# Nanobody design against a Carnobacterium helix-turn-helix regulator

The target is a helix-turn-helix transcriptional regulator from Carnobacterium.

Target sequence: MIESFAEKVERRLSDKGMTNYFLAKKLGISPSYLSEILNGKKLAIEQRVKIAEYLEFKLEIADVRKPLNVKGKEVAR

Starting nanobody, numbered sequentially along the chain: QVQLQESGGGLVQAGGSLRLSCAASGYISGFSSAGWYRQAPGKEREFVAAILRSGRAFYADSVKGRFTISRDNAKNTVYLQMNSLKPEDTAVYYCAAVLRGDPPKDYWGQGTQVTVSS

Modelled complex:
Amino acid sequence: MIESFAEKVERRLSDKGMTNYFLAKKLGISPSYLSEILNGKKLAIEQRVKIAEYLEFKLEIADVRKPLNVKGKEVAR
Amino acid sequence: QVQLQESGGGLVQAGGSLRLSCAASGYISGFSSAGWYRQAPGKEREFVAAILRSGRAFYADSVKGRFTISRDNAKNTVYLQMNSLKPEDTAVYYCAAVLRGDPPKDYWGQGTQVTVSS
């Protein structure tokens, strides 16, 4: 089973006894922006690196792939 | 209005080099982070490289040691130096950027074709 970026984050927060809200405050971002990152709606490359470093897990290539909701700028033609 | 424009693609023989550029128009001081992605025919778009505001870079395993990402903040431009090119590097290359803002905004370029012949 492949663990998603969001699943890694949720597991590490649970291990450390932290909430999403606390993480957002530590990163200096809004809770709603963090939610968009975890739901795959934002590239947020810098924040994903910072999250992985703060929560002490290895950032994999799959963790930085494009957002799930790709806007009409995707050029798959 | 912010637009990203890739350039530098083309046809090159295996073992050759290309340098891609991604310039942001209409905005001068905004990159938080940027990256390059690529999509080969019939495949999903895949990550190639990213560069943080600090200049720290990271790469897909398939391109480590051959590709170098860099940025010029004064020009709002991100570069991808591609050396030792292989036919499997053939793809449309897209730049992506996260511009500073509240909330930060994502932008994608239109893509540039890179074709590596054997």
């Amino acid at each position: 089973m492949i663990e998603s970026f969001a699943e890694k984050v949720e597991r590490r927060l649970s291990d450390k006894g932290m909430t999403n809200y606390f993480l957002a405050k530590k990163l200096g971002i809004s809770p709603s922006y963090l939610s968009e990152i975890l739901n795959g709606k934002k590239l947020a490359i810098e924040q994903r690196v910072k999250i992985a470093e703060y929560l002490e897990f290895k950032l994999e290539i799959a963790d930085v792939r494009k957002p799930l909701n790709v806007k009409g700028k995707e050029v798959a033609r | 209005q912010v637009q990203l424009q890739e350039s530098g693609g083309g046809l090159v023989q295996a073992g050759g080099s290309l340098r891609l550029s991604c310039a942001a128009s209409g905005y001068i001081s905004g990159f938080s982070s940027a990256g390059w992605y690529r999509q080969a025919p019939g495949k999903e778009r895949e990550f190639v490289a990213a560069i943080l505001r600090s200049g720290r870079a990271f790469y897909a395993d398939s391109v480590k040691g051959r590709f170098t990402i860099s940025r010029d903040n004064a020009k709002n431009t991100v570069y991808l130096q591609m050396n030792s090119l292989k036919p499997e590097d053939t793809a449309v290359y897209y730049c992506a950027a996260v511009l500073r803002g509240d909330p930060p905004k994502d932008y994608w370029g239109q893509g540039t074709q890179v074709t590596v012949s054997s």

All structures and effects on binding here are a prediction model's estimates, presumably reasonable but never measured.

## The binding loops and target residues L43 to E46

Problem: What does S33Q+L52I+P104E, one replacement in each of the binding loops CDR1, CDR2 and CDR3, do to the starting nanobody?

Solution: The modelled interface improves greatly, and this candidate becomes the reference, the design that later replacements build on. Where serine only rested against target I45, the longer Q33 also reaches A44 and hydrogen-bonds to the I45 and E46 backbone. Binder E104 keeps proline's contact with target Y33 and adds hydrogen bonds to S30 and, through its own backbone, K42. Binder I52 holds target I45 and E46 but loses V49. The pose shifts, and the salt bridge from binder R56 to target E53 disappears. The new hydrogen bonds plausibly outweigh the losses, though no replacement is isolated.

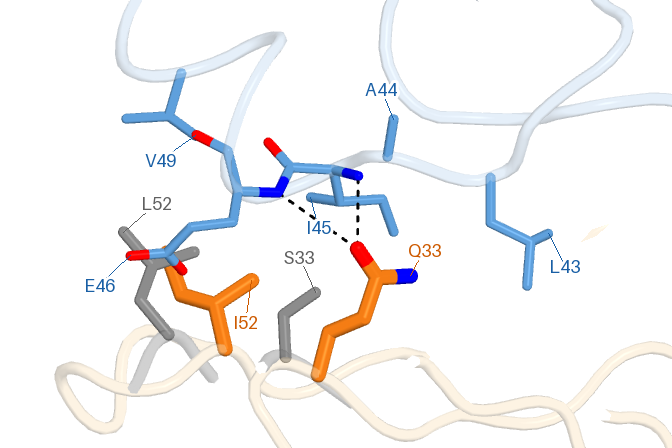
L52I and S33Q beside target A44, I45, E46 and V49, with old side chains gray, new ones orange and target residues blue. Here and below, any dashes link polar atoms that lie close in one sampled model; some don't hold up in repeat predictions, and the text doesn't count them.

Problem: How does the reference respond to R56D+V98T, in CDR2 and CDR3?

Solution: Predicted affinity is far lower. The candidate cannot be placed reliably, so its contacts are unknown. Previously, binder V98 lay against target L43 and R56 only grazed V49. A polar threonine may suit the leucine poorly, and aspartate may be repelled by target E53.

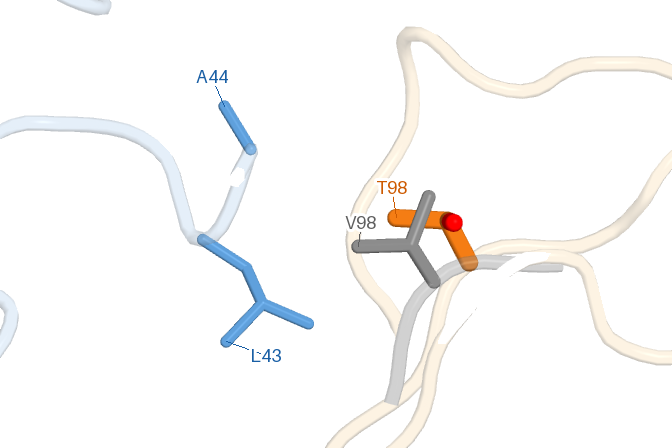
V98T next to target L43 and A44.

## CDR3 and the charged contacts

Problem: What follows from E104S+D106E, which shortens one CDR3 side chain and lengthens another?

Solution: The pair is expected to hurt. Binder S104 keeps the backbone hydrogen bond to target K42 but loses S30 and Y33, while binder E106 reproduces aspartate's contacts with K42 and L43. Lost reach at 104 seems the likelier cause.

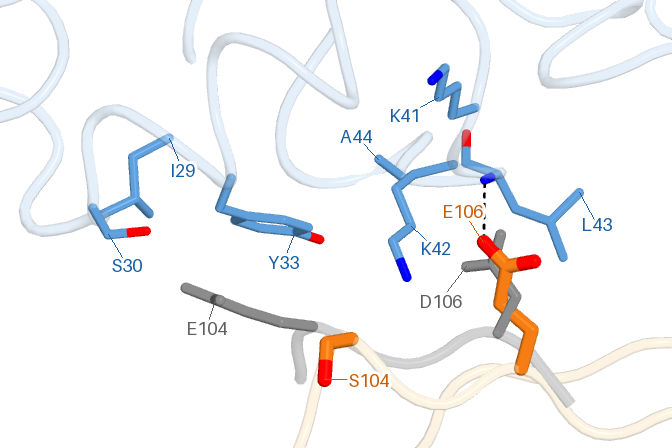
D106E and E104S among target S30, Y33, K42 and L43.

Problem: What if D106E comes with a CDR1 proline, as Q33P+D106E?

Solution: This is computed to be highly unfavorable, and no dependable binding geometry emerges. Proline cannot supply glutamine's hydrogen bonds to the target backbone at I45 and E46, and it may distort the loop. D106E could share the blame.

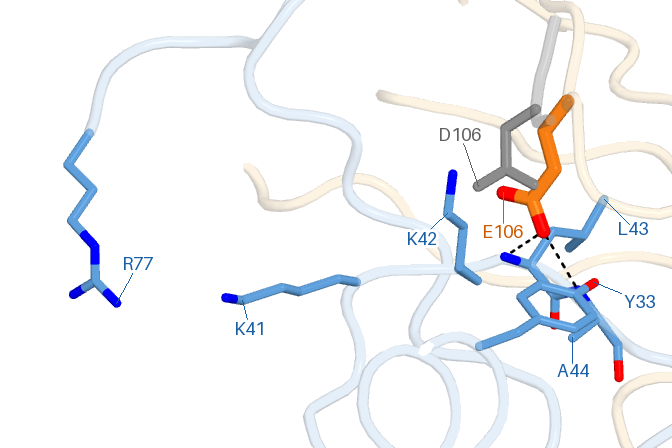
D106E near target K41, K42 and L43.

Problem: How does R53K+E104D fare, preserving the charges in CDR2 and CDR3?

Solution: The modelled interface deteriorates sharply. Binder K53 retains the backbone hydrogen bond to target E46 and leans on that residue, but brings its positive charge close to target K50. Binder D104, one carbon shorter than glutamate, still meets Y33 and K42 but misses S30. Repulsion and the missing bond may both count.

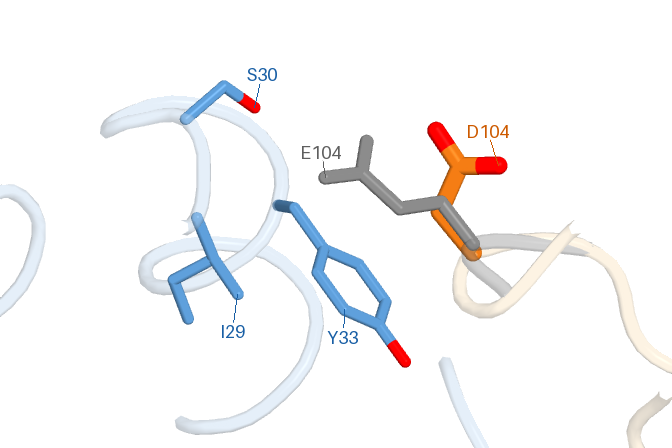
E104D with target I29, S30 and Y33.

Problem: And R53S+K105E, which removes a positive charge from CDR2 and reverses one in CDR3?

Solution: Predicted affinity is higher, and both replacements enter the reference. Binder S53 adds a side-chain hydrogen bond to target E46 alongside the existing backbone one. Binder K105 had no lasting partner, whereas E105 forms a salt bridge with target K42. Each new side chain complements a charged target residue, so either could contribute.

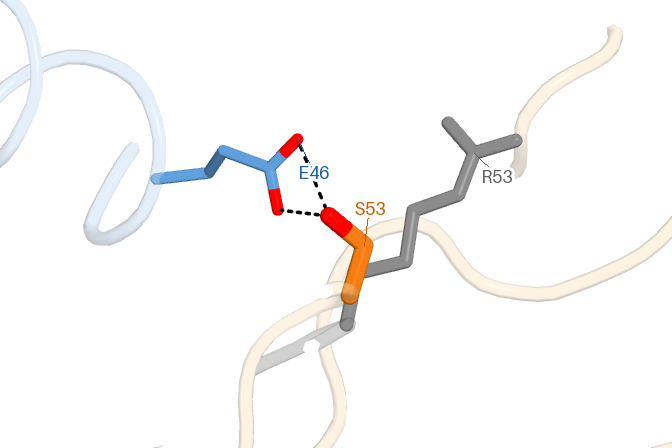
R53S beside target E46.

Problem: What happens when three consecutive CDR3 residues change, in E104S+E105K+D106E?

Solution: The combination is expected to hurt badly. Binder S104 gives up target S30 and Y33, and K105 loses the salt bridge to K42, while binder E106 contacts the same residues as aspartate. Extra packing appears elsewhere, including binder P103 against target Y33, but apparently cannot replace the polar contacts.

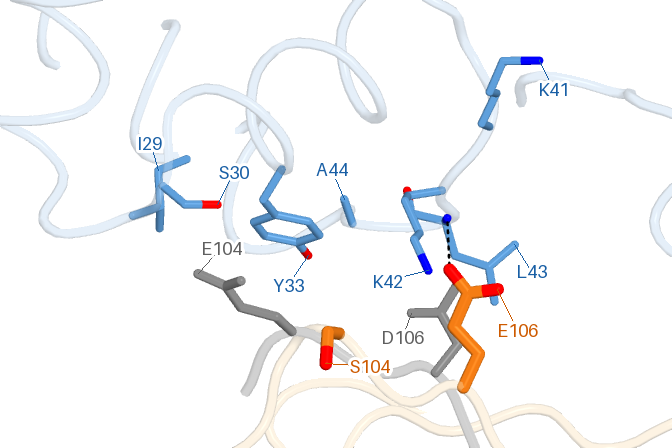
D106E and E104S with target S30, Y33, K42 and L43.

## CDR2 and the target's hydrophobic patch

Problem: What is the effect of F58W+R100L, a larger ring in CDR2 and a leucine in CDR3?

Solution: Predicted affinity is essentially unchanged, so the reference stays. Binder W58 covers target I45, I61 and V64 as phenylalanine did and extends to V49, while framework F47 gains target V64. Neither residue at 100 engages the target steadily. The contacts do not explain why the added packing brings no gain.

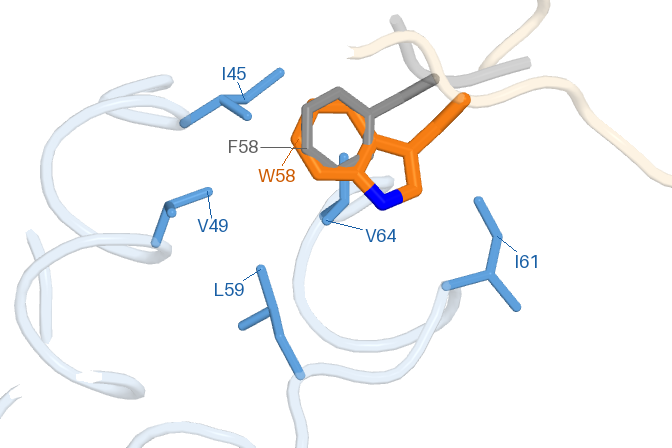
F58W against target I45, V49, I61 and V64.

Problem: Where does Q33S+G55D+A57T, in CDR1 and CDR2, leave the design?

Solution: Its predicted affinity is much lower. Binder S33 merely brushes target E46, losing glutamine's packing and both hydrogen bonds to the target backbone. Binder positions 55 and 57 have no stable contact before or after, which points to Q33S, although effects on CDR2's shape remain possible.

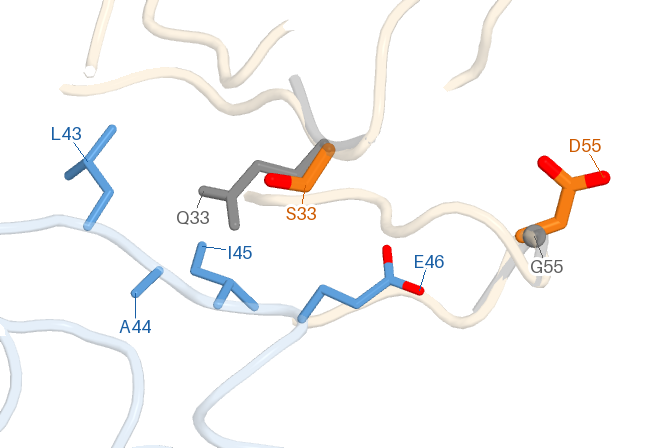
Q33S and G55D, shown with target A44, I45 and E46.

Problem: How do two more polar CDR2 residues, I52T+Y59R, affect the interface?

Solution: They are computed to be unfavorable. Isoleucine sat against target I45 and E46, which the smaller T52 hardly reaches. Binder residue 59 only skims target I61 in either form. Weaker packing at 52 is a reasonable explanation, even though binder F58 picks up target V49 and L59.

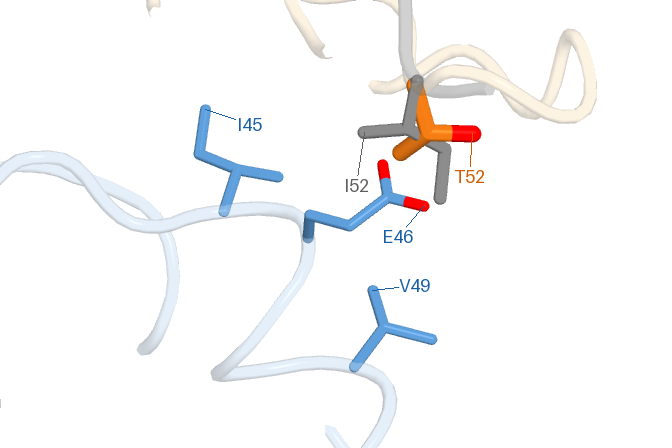
I52T near target I45, E46 and V49.

## CDR3's hydrogen bonds and the other loops

Problem: What comes of I52L+P103S+D106N, spanning CDR2 and CDR3?

Solution: The modelled interface deteriorates markedly. Yet all three positions keep their contacts, binder N106 adds a hydrogen bond to the target K41 backbone, and packing grows elsewhere. Binder E104 does lose its bond to the S30 backbone. The contacts explain little here; losing proline's rigidity, or a negative charge near target K41 and K42, might matter.

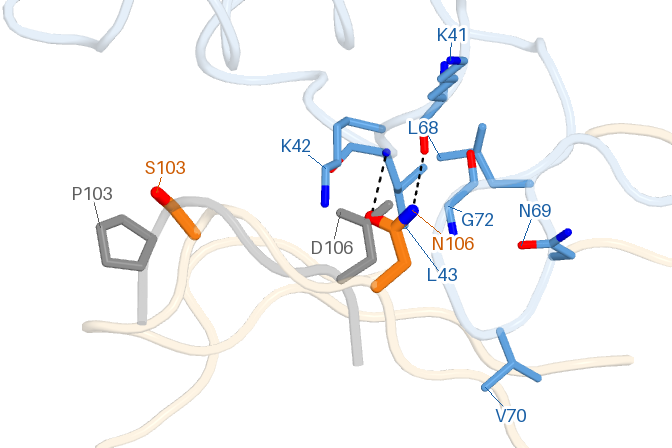
D106N and P103S with target K41, K42 and L43.

Problem: What about S32T+Y59L+E104G, with one replacement per loop?

Solution: It is expected to hurt. Binder T32 gains contact with target E46, and binder L59 stays marginal. Glycine at 104 keeps only the backbone bond to target K42, losing S30 and Y33, and the neighboring E105 salt bridge also disappears. A missing side chain and a looser CDR3 could account for this.

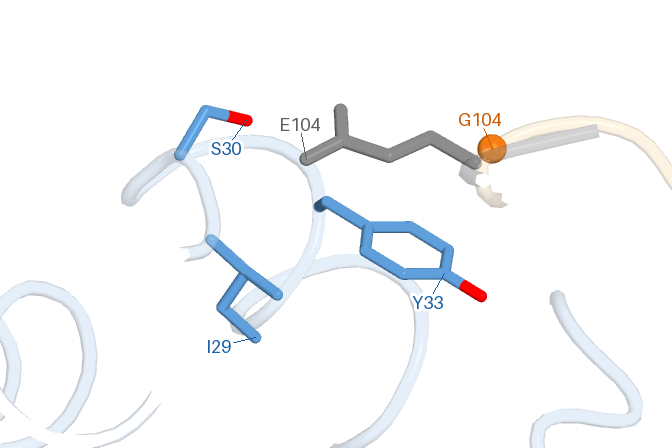
E104G beside target I29, S30 and Y33.

Problem: How does F58Y+E104D+D106F, in CDR2 and CDR3, compare with the reference?

Solution: Predicted affinity is far lower, with no trustworthy pose to inspect. The candidate adds a hydroxyl by target I45, I61 and V64, shortens the side chain that reached S30, and swaps an acid beside K42 for a bulky ring. Any of these could disturb the fit.

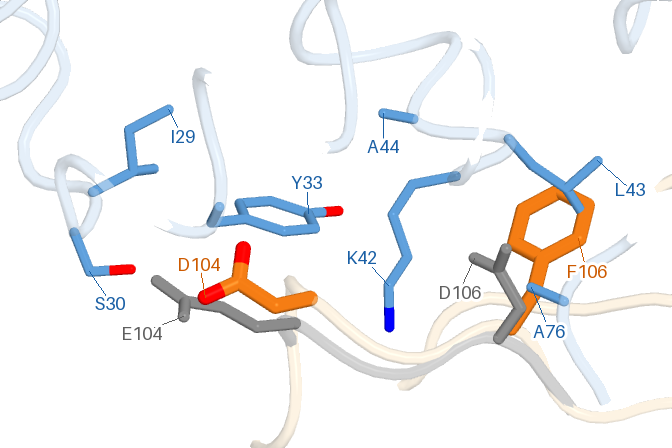
D106F and E104D overlaid on the reference pose, near target S30, Y33, K42 and L43.

Problem: What does I52R+F58T+P103Y do in the same two loops?

Solution: The trio is computed to be strongly unfavorable, and its placement is again uncertain. Binder I52 and F58 both covered target I45, a hydrophobic surface that charged arginine and small threonine probably suit poorly. Tyrosine may also reshape CDR3 where the P103 backbone bonded to target Y33.

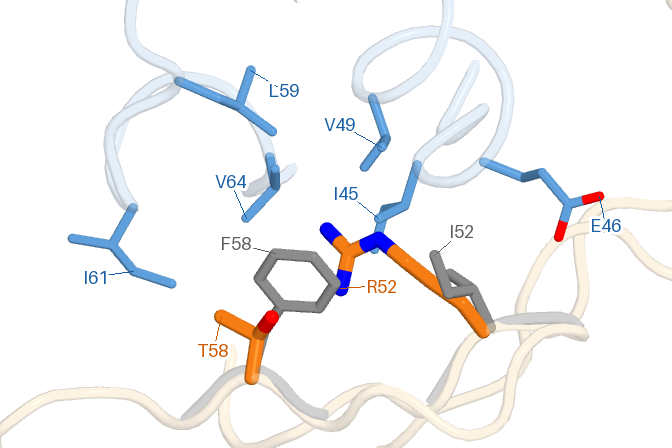
I52R and F58T superimposed on the reference pose, with target I45, E46, I61 and V64.

## CDR1 and CDR2 along the target helices

Problem: What if tryptophan at 58 comes with replacements in CDR1 and CDR3, as S32N+F58W+G101S?

Solution: The modelled interface improves, making this candidate the reference. Binder W58 again adds target V49, and framework F47 again meets V64. Binder N32, like serine, only grazes target E46, and position 101 has no steady partner either way. Fuller hydrophobic coverage may help, but the same gains left F58W+R100L level, so tryptophan cannot take sole credit.

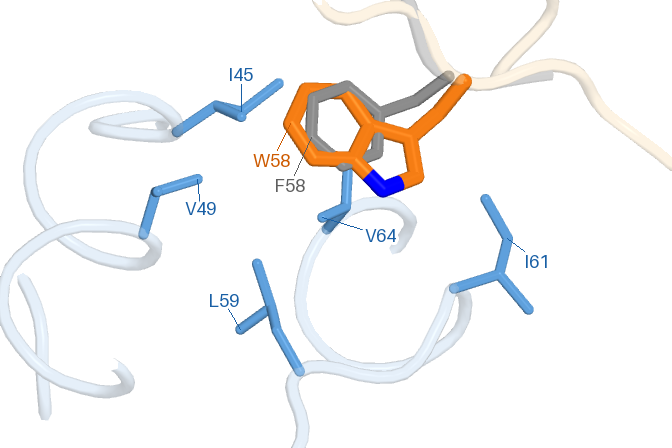
F58W among target I45, V49, L59, I61 and V64.

Problem: How does the design respond to I52W+W58Y+D106Q, in CDR2 and CDR3?

Solution: These replacements are expected to hurt severely. The nanobody is modelled on a different surface: W52 meets target E10, L13, S14 and N20, Y58 meets E10 and R11, and Q106 meets T19. Perhaps tryptophan is too bulky for the site beside target I45, but the new pose cannot single out a cause.

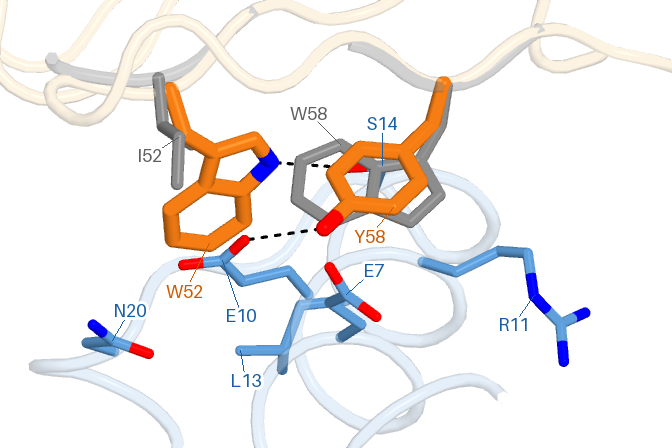
W58Y and I52W near target E10, R11, L13 and S14, with the reference binder laid onto the new pose.

Problem: What results from N32S+Q33S, which restores the starting CDR1?

Solution: Predicted affinity is lower. Binder residue 32 remains peripheral, while S33 makes only glancing contact with target I45 and E46, and the pose shifts. As with the earlier Q33S candidate, serine seems too short to make glutamine's hydrogen bonds.

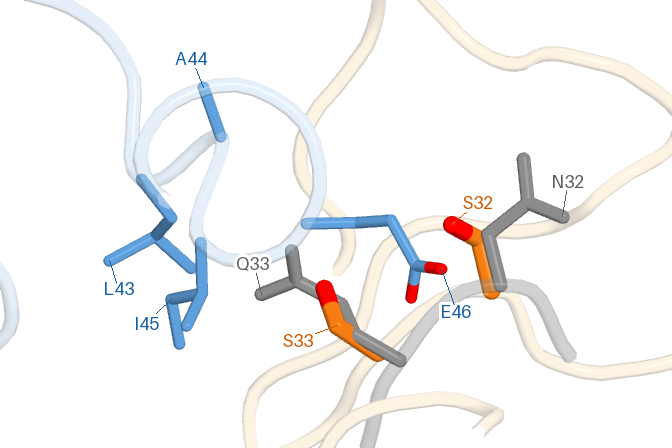
Q33S and N32S beside target A44, I45 and E46.

## The whole interface

The best design carries S32N+S33Q+L52I+R53S+F58W+G101S+P104E+K105E. Its predicted affinity is far higher than the starting nanobody's, and its interface is modelled with confidence.

Final sequence: QVQLQESGGGLVQAGGSLRLSCAASGYISGFNQAGWYRQAPGKEREFVAAIISSGRAWYADSVKGRFTISRDNAKNTVYLQMNSLKPEDTAVYYCAAVLRSDPEEDYWGQGTQVTVSS

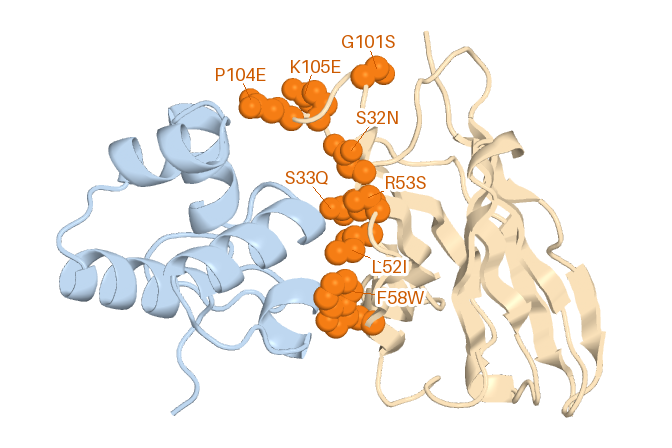
The final complex, with the target pale blue, the binder pale orange and side chains that differ from the start as orange spheres.

The predictions favor a binder that covers the target's hydrophobic residues and surrounds them with polar contacts of the right reach, although every replacement came in a group and individual roles are inferred. Around target I45 and E46, they favor glutamine at binder position 33 to bond with the backbone, isoleucine at 52 for packing and serine at 53 as a small hydrogen-bond donor. At 58, phenylalanine or tryptophan covers target I45, I61 and V64. Framework F47 lies against target V64 and R65, and framework Y37 and W108 against L43.

In CDR3, the predictions favor P103 followed by three acids: E104 for target S30 and Y33, E105 for K42, and D106 for K42 and L43. They disfavor candidates that shorten 33 or 104, put polar or bulky residues at 52, place lysine at 53 or 105 near the target's own lysines, or remove the charge at 106.